The target is human AP-1 complex subunit gamma-2.

Target sequence: GSSGSSGPPPAPIPDLKVFEREGVQLNLSFIRPPENPALLLITITATNFSEGDVTHFICQAAVPKSLQLQLQAPSGNTVPARGGLPITQLFRILNPNKAPLRLKLRLTYDHFHQSVQEIFEVNNLPVESWQ

Starting minibinder sequence: GEEEAEEKALELLEEMEITDENSEIELESIEYDEEENSWTVAFRVKDKDDDDDDDDYDYYYVVLLLNDGGVVQGIYYVR

Co-folded model of the target and the binder:
Amino acid sequence: GSSGSSGPPPAPIPDLKVFEREGVQLNLSFIRPPENPALLLITITATNFSEGDVTHFICQAAVPKSLQLQLQAPSGNTVPARGGLPITQLFRILNPNKAPLRLKLRLTYDHFHQSVQEIFEVNNLPVESWQ
Amino acid sequence: GEEEAEEKALELLEEMEITDENSEIELESIEYDEEENSWTVAFRVKDKDDDDDDDDYDYYYVVLLLNDGGVVQGIYYVR
């Protein structure tokens, strides 16, 4: 085989893992539709590789007043143990002035018969998500 | 109910620090939309760190949409 140098299409905005606790993870993926430059689509994906089910999962978010936020209904509220079907949920963020993206998340769920609540600001958001 | 929707909306504002701690927050309205099965809770927000006497003109609204379970599904800012 000869050496080829064709590159793939430009990579999409990189995913970001934003939370991990006892086998439960939250990952963000980002899409900027070219037809609407003010719109950012974030999909959260909650996965569970632990030995216990995650139930009553709720993800809430906040953005600063330079942005607007709408959350669509999640795919479910349970992530079964041992790599069960993940939860996904779409966030729609309007950012017409291309302000720097800031996102704060609140996660609540039951795991190993305990209530978990975590509140945190997402760090290292890709510049491609808001520029 | 209505009181629970207000409590959940205020809880989110405080826990997520959506408003500055110096801000005055006043409930403006609470409405339930039976078609969307959601609550709309609007707060009027004023900055408290302004030392002008007639600061009532400098405010904005934060509108939160909550589902039947009290989970915030939208945050909108209106001037």

All the structures and binding outcomes here are computed predictions, not measurements.

## Design 1

Q: The starting binder is our template. Its Y60 and Y77 rest against target K65, and Y77 also touches target P64 and hydrogen-bonds with target V63 and Q68. Is predicted binding preserved, improved or reduced following Y60A and Y77L?

A: Greatly reduced. The model finds no reliable bound arrangement. Removing both aromatic rings probably leaves the target's K65 loop poorly supported.

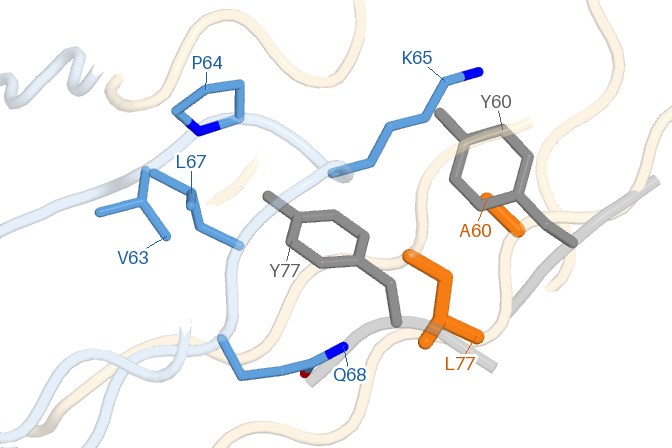
Y77L and Y60A on the template's pose near target V63, P64 and K65, with old side chains gray, new ones orange and target residues blue. These views use one predicted model apiece and draw its polar contacts as dashes; the description keeps to bonds found in a majority of the models.

## Design 2

Q: Binder loop residue E17 forms a salt bridge with target K104, while strand residue Q73 pairs its backbone with target L71. Does predicted binding survive E17Y and Q73H intact?

A: No, it weakens sharply, and the binder's placement becomes uncertain. Tyrosine cannot supply the negative charge that suits K104, although histidine may share the blame.

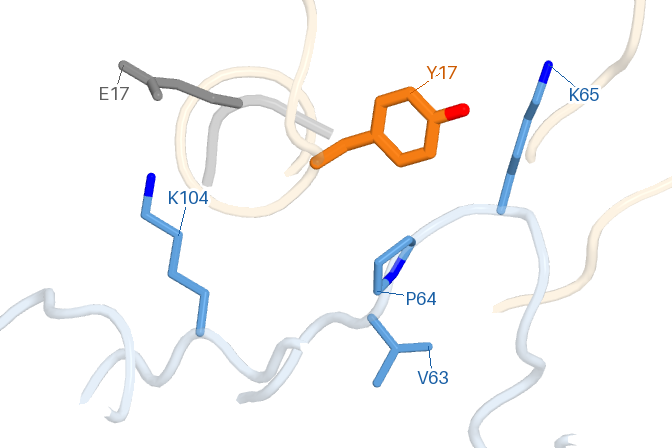
E17Y near target K65 and K104.

## Design 3

Q: In the binder's loops, I18 contacts target A62 and G70 grazes target Q60. Say whether I18P with G70A raises predicted binding.

A: It doesn't; it lowers it greatly, leaving no convincing complex. Adding proline and removing glycine both restrict the backbone, so either could distort its loop.

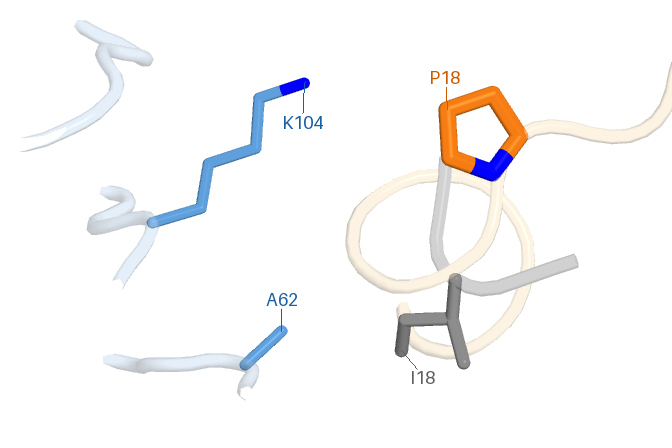
I18P on the template's pose, with target A62 and K104.

## Design 4

Q: On the binder's fourth strand, Y76 brushes target Q68, L69 and Q70, and Y77 engages target V63, P64, K65 and Q68. Is the Y76S, Y77K variant predicted to be a stronger binder than the template, or a weaker one?

A: A much weaker one, with no dependable docking. Lysine at 77 gives up the ring and brings positive charge toward target K65, a plausible cause, though serine's effect cannot be separated.

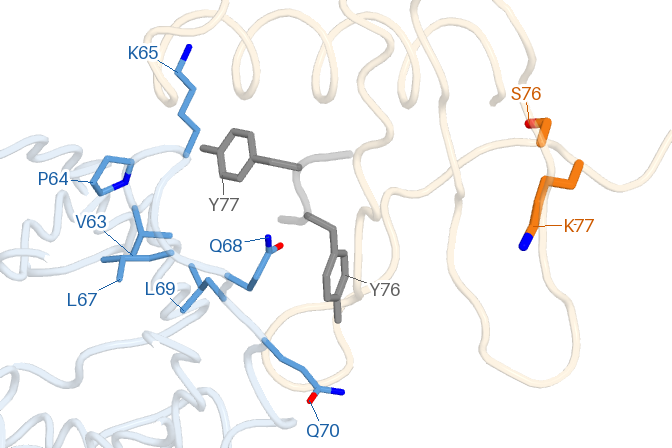
Y77K and Y76S on the template's pose, along target V63–K65 and L67–Q70.

## Design 5

Q: Binder loop residue V71 lies against target I58 and Q60, while Y76 only skims target Q68 through Q70. How would you describe the impact of V71I and Y76K on predicted binding?

A: Positive, most likely. I71 keeps both contacts, and K76 settles against target Q68. Isoleucine's extra carbon may fill space better, or flexible lysine may fit better than a ring. Both replacements enter the template.

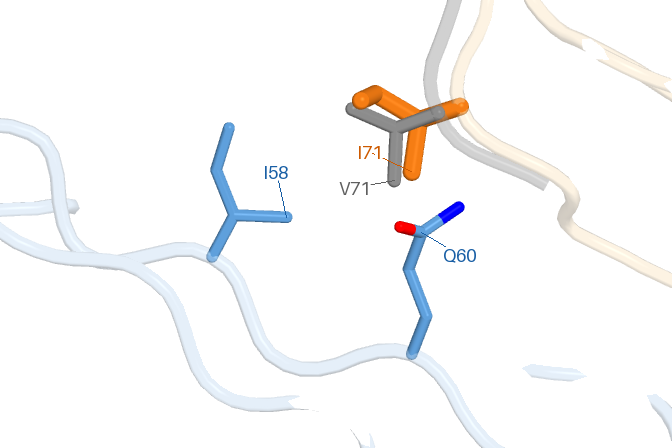
V71I beside target I58 and Q60.

## Design 6

Q: L12, in the binder's first helix, contacts target Q60, and K76 contacts target Q68. With L12V and K76A, would the model have the binder hold on more firmly?

A: No, far less firmly, and it cannot place the binder with confidence. Both side chains shorten and may no longer reach their partners. Valine also suits helices less well than leucine.

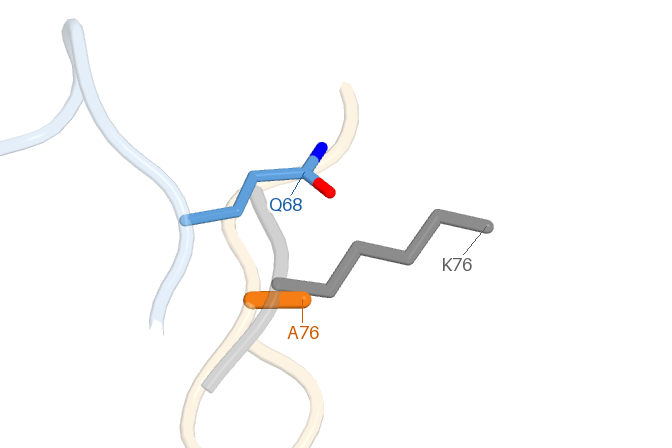
K76A on the template's pose, with target Q68.

## Design 7

Q: Binder G70 has no lasting target contact. Strand residue I75 sits against target A62 and pairs its backbone with target L69. Is predicted binding preserved, improved or reduced following G70A and I75Y?

A: Greatly reduced, with no trustworthy complex. Tyrosine may fit badly beside A62 and disturb the strand pairing. However, G70A also appears in design 3 and could contribute to both losses.

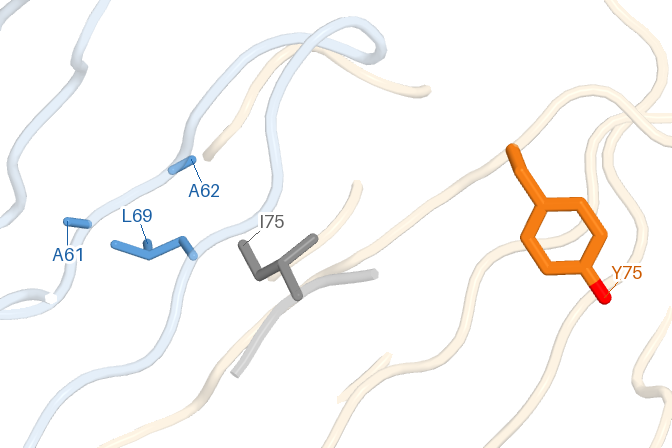
I75Y on the template's pose, with target A61, A62 and L69.

## Design 8

Q: Binder helix residue E15 makes a salt bridge with target R106, and I75 meets target A62 and L69. Does predicted binding survive E15P and I75V intact?

A: No, it weakens severely, and no clear binding mode emerges. Proline removes the charge and tends to break helices, while valine may leave a gap beside A62.

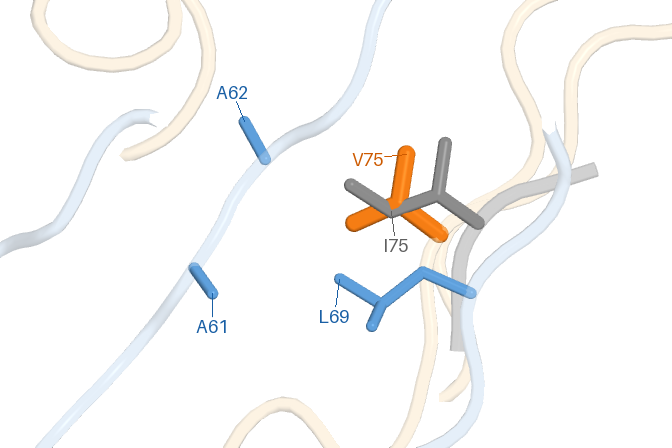
I75V on the template's pose, with target A61, A62 and L69.

## Design 9

Q: Binder Q73 shares a backbone hydrogen bond with target L71, and its strand neighbor G74 lightly touches target L69 and Q70. Say whether Q73D with G74Y raises predicted binding.

A: It doesn't; it lowers it steeply, leaving the docking unresolved. Aspartate is a poor strand former, and tyrosine adds bulk where there was no side chain. Either might upset the pairing.

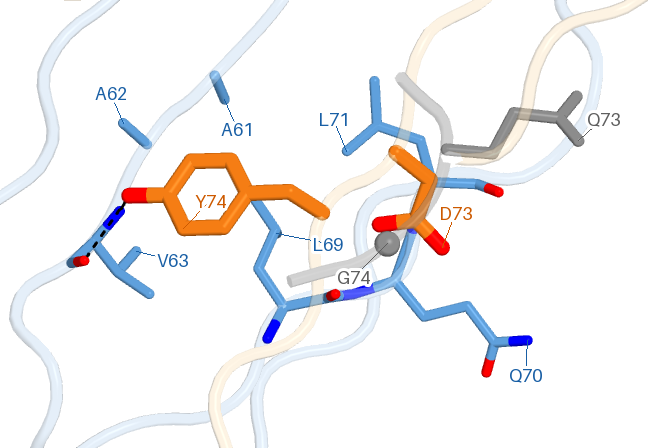
G74Y and Q73D near target L69, Q70 and L71.

## Design 10

Q: Binder E15 pairs its charge with target R106, while Y60, on the third strand, leans on target K65. Is the E15D, Y60I variant predicted to be stronger than the template, or weaker?

A: Much weaker, with no reliable placement. Aspartate keeps the charge but is shorter and less suited to a helix. Isoleucine may also cover K65 less well than a flat ring does.

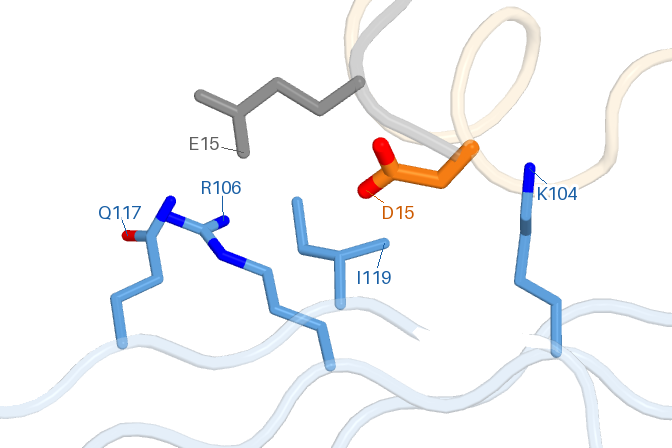
E15D on the template's pose, with target K104, R106, Q117 and I119.

## Design 11

Q: Binder helix residue M16 nestles among target A61, A62, K104, L105 and R106, with a backbone hydrogen bond to K104. Loop residue V72 just reaches target Q60 and L71. How would you describe the impact of M16L and V72L on predicted binding?

A: Strongly positive, most likely. L16 loses the L105 contact and the hydrogen bond but keeps the rest, and L72 now sits against target Q60 and L71. Binder E15 and I75 gain packing against target R106 and L69 respectively, while L12 slips back from target Q60.

The two leucines may seat the whole interface more snugly, though neither can be credited alone. Both join the template.

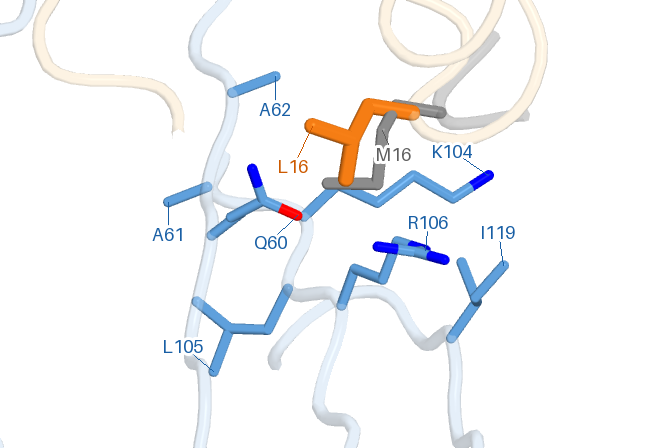
M16L among target A61, A62, K104, L105 and R106.

## Design 12

Q: Binder L12 now only grazes target Q60. Y77 rests on target P64 and K65 and hydrogen-bonds with target Q68 and the backbone of target V63. With L12M and Y77F, would the modelled grip be firmer?

A: No, it is less firm. M12 reaches target Q60 and R106, and F77 keeps every contact except the V63 bond. Binder L16 also loses target A61, and L72 loses target Q60 and L71. The missing hydroxyl may matter, or methionine may nudge the interface out of position.

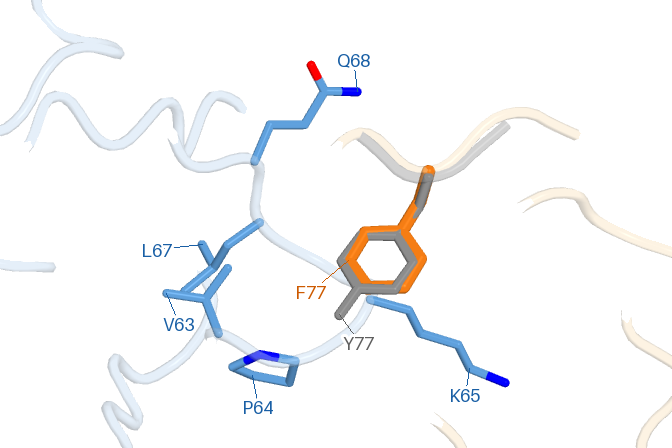
Y77F beside target V63, P64, K65 and Q68.

## Design 13

Q: Binder loop residue D58 makes no consistent target contact, whereas I75 touches target A62 and L69 and pairs with the latter's backbone. Is predicted binding preserved, improved or reduced following D58E and I75L?

A: Greatly reduced, with no credible bound structure. Tyrosine, valine and leucine at 75 all accompany large losses, suggesting that isoleucine's exact shape matters, although each comes with a second replacement.

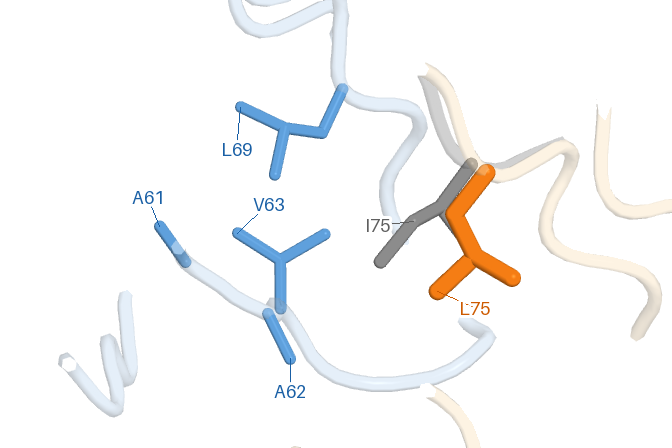
I75L on the template's pose, with target A62, V63 and L69.

## Design 14

Q: Binder L72 lies against target Q60 and L71, and Q73 bonds to that same L71 through the backbone. Does predicted binding survive L72Y and Q73I intact?

A: No, it weakens drastically, and the binder's position is uncertain. Tyrosine may be too bulky at 72. Every replacement of Q73 also accompanies a large loss, which its backbone contact alone does not explain.

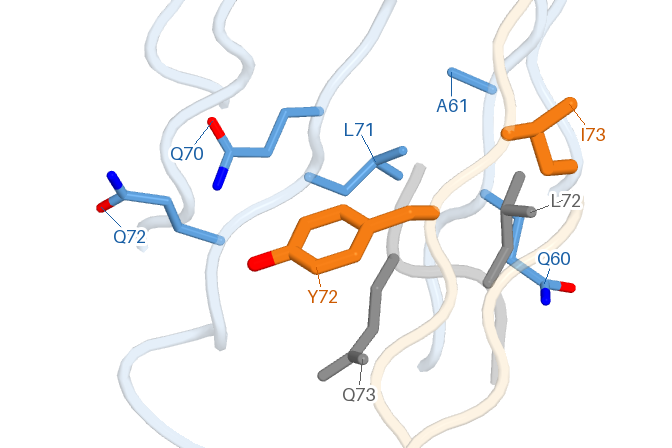
L72Y and Q73I near target Q60, Q70 and L71.

## Design 15

Q: Binder L12 brushes target Q60, and the terminal R79 sits near the like charge of target K65. Say whether L12E with R79E raises predicted binding.

A: It doesn't; it lowers it greatly. E12 gains a hydrogen bond to target Q60 and a salt bridge with target R106, while E79 finds no steady partner. Meanwhile, packing is lost between binder E15 and target R106, binder L16 and target A61, and binder L72 and target L71. The new polar contacts apparently cannot make up for the looser fit.

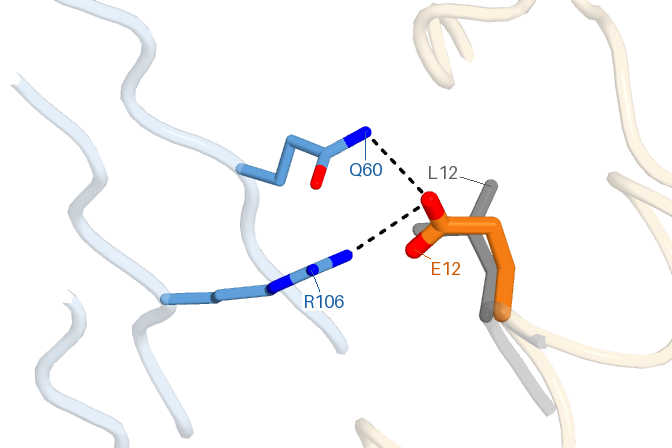
L12E with target Q60 and R106.

## Design 16

Q: Binder E15 both rests on target R106 and forms a salt bridge with it. L16 tucks against target A61, A62, K104 and R106. Is the E15D, L16E variant predicted to be stronger than the template, or weaker?

A: Far weaker, with no convincing complex. Despite the positive charges nearby, position 16 seems to need a nonpolar group against the alanines. E15D, shared with design 10, may also hurt.

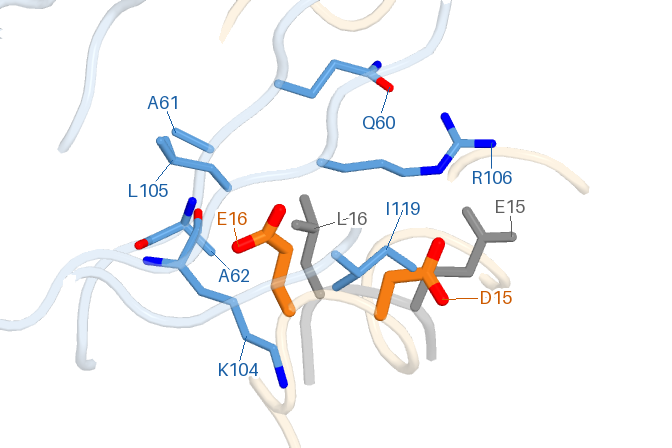
L16E and E15D on the template's pose, near target A61, A62, K104 and R106.

## Design 17

Q: Binder E15 meets target R106 through packing and charge, while loop residue E21 has no stable target partner. How would you describe the impact of E15L and E21D on predicted binding?

A: Negligible, most likely, so the template stays. L15 gives up the salt bridge but contacts target R106 and I119, and D21 remains unengaged. Nonpolar packing appears able to stand in for charge at 15.

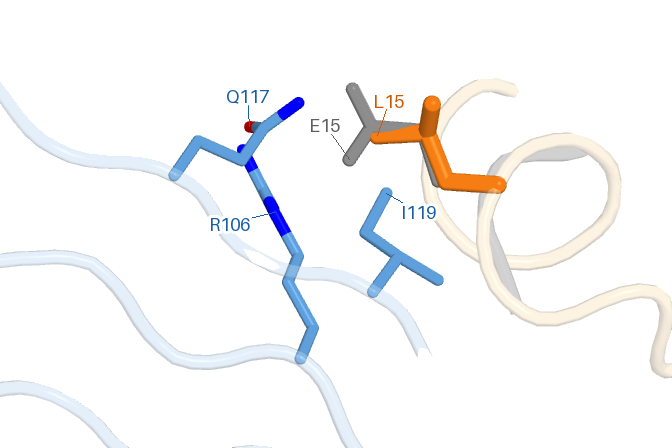
E15L with target R106, Q117 and I119.

## What this target favors

The best design overall is design 11, which carries M16L, V71I, V72L and Y76K and is predicted to bind far better than the start.

Final sequence: GEEEAEEKALELLEELEITDENSEIELESIEYDEEENSWTVAFRVKDKDDDDDDDDYDYYYVVLLLNDGGILQGIKYVR

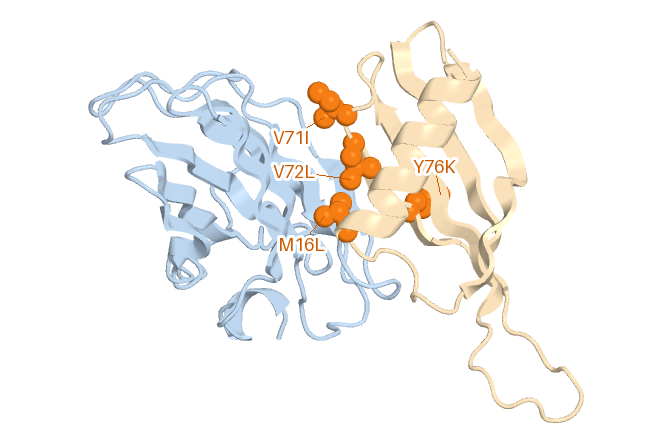
The whole final complex, with the target pale blue, the binder pale orange and side chains that differ from the start as orange spheres.

The predictions favor a binder strand that pairs with target L69 and L71, with Q73 and G74 retained and isoleucine at 75 against target A62 and L69. Beside it, they favor I71 against target I58, L72 against target Q60 and L71, and K76 against target Q68.

Binder positions 16 and 18 appear to need nonpolar side chains at target A62, with leucine at 16 in the best design. Position 15 accepts glutamate or leucine against target R106, and E17 supplies the charge for target K104. Around target K65, the predictions favor keeping Y60 and Y77, including the latter's hydroxyl, and binder D47 adds a salt bridge there.

Because replacements come in pairs, individual blame is uncertain. Still, the predictions argue against proline at binder positions 15 or 18, aspartate at 15, charge at 16, bulky rings at 72, 74 or 75, replacing L12 or G70, and adding polar contacts at the expense of close packing.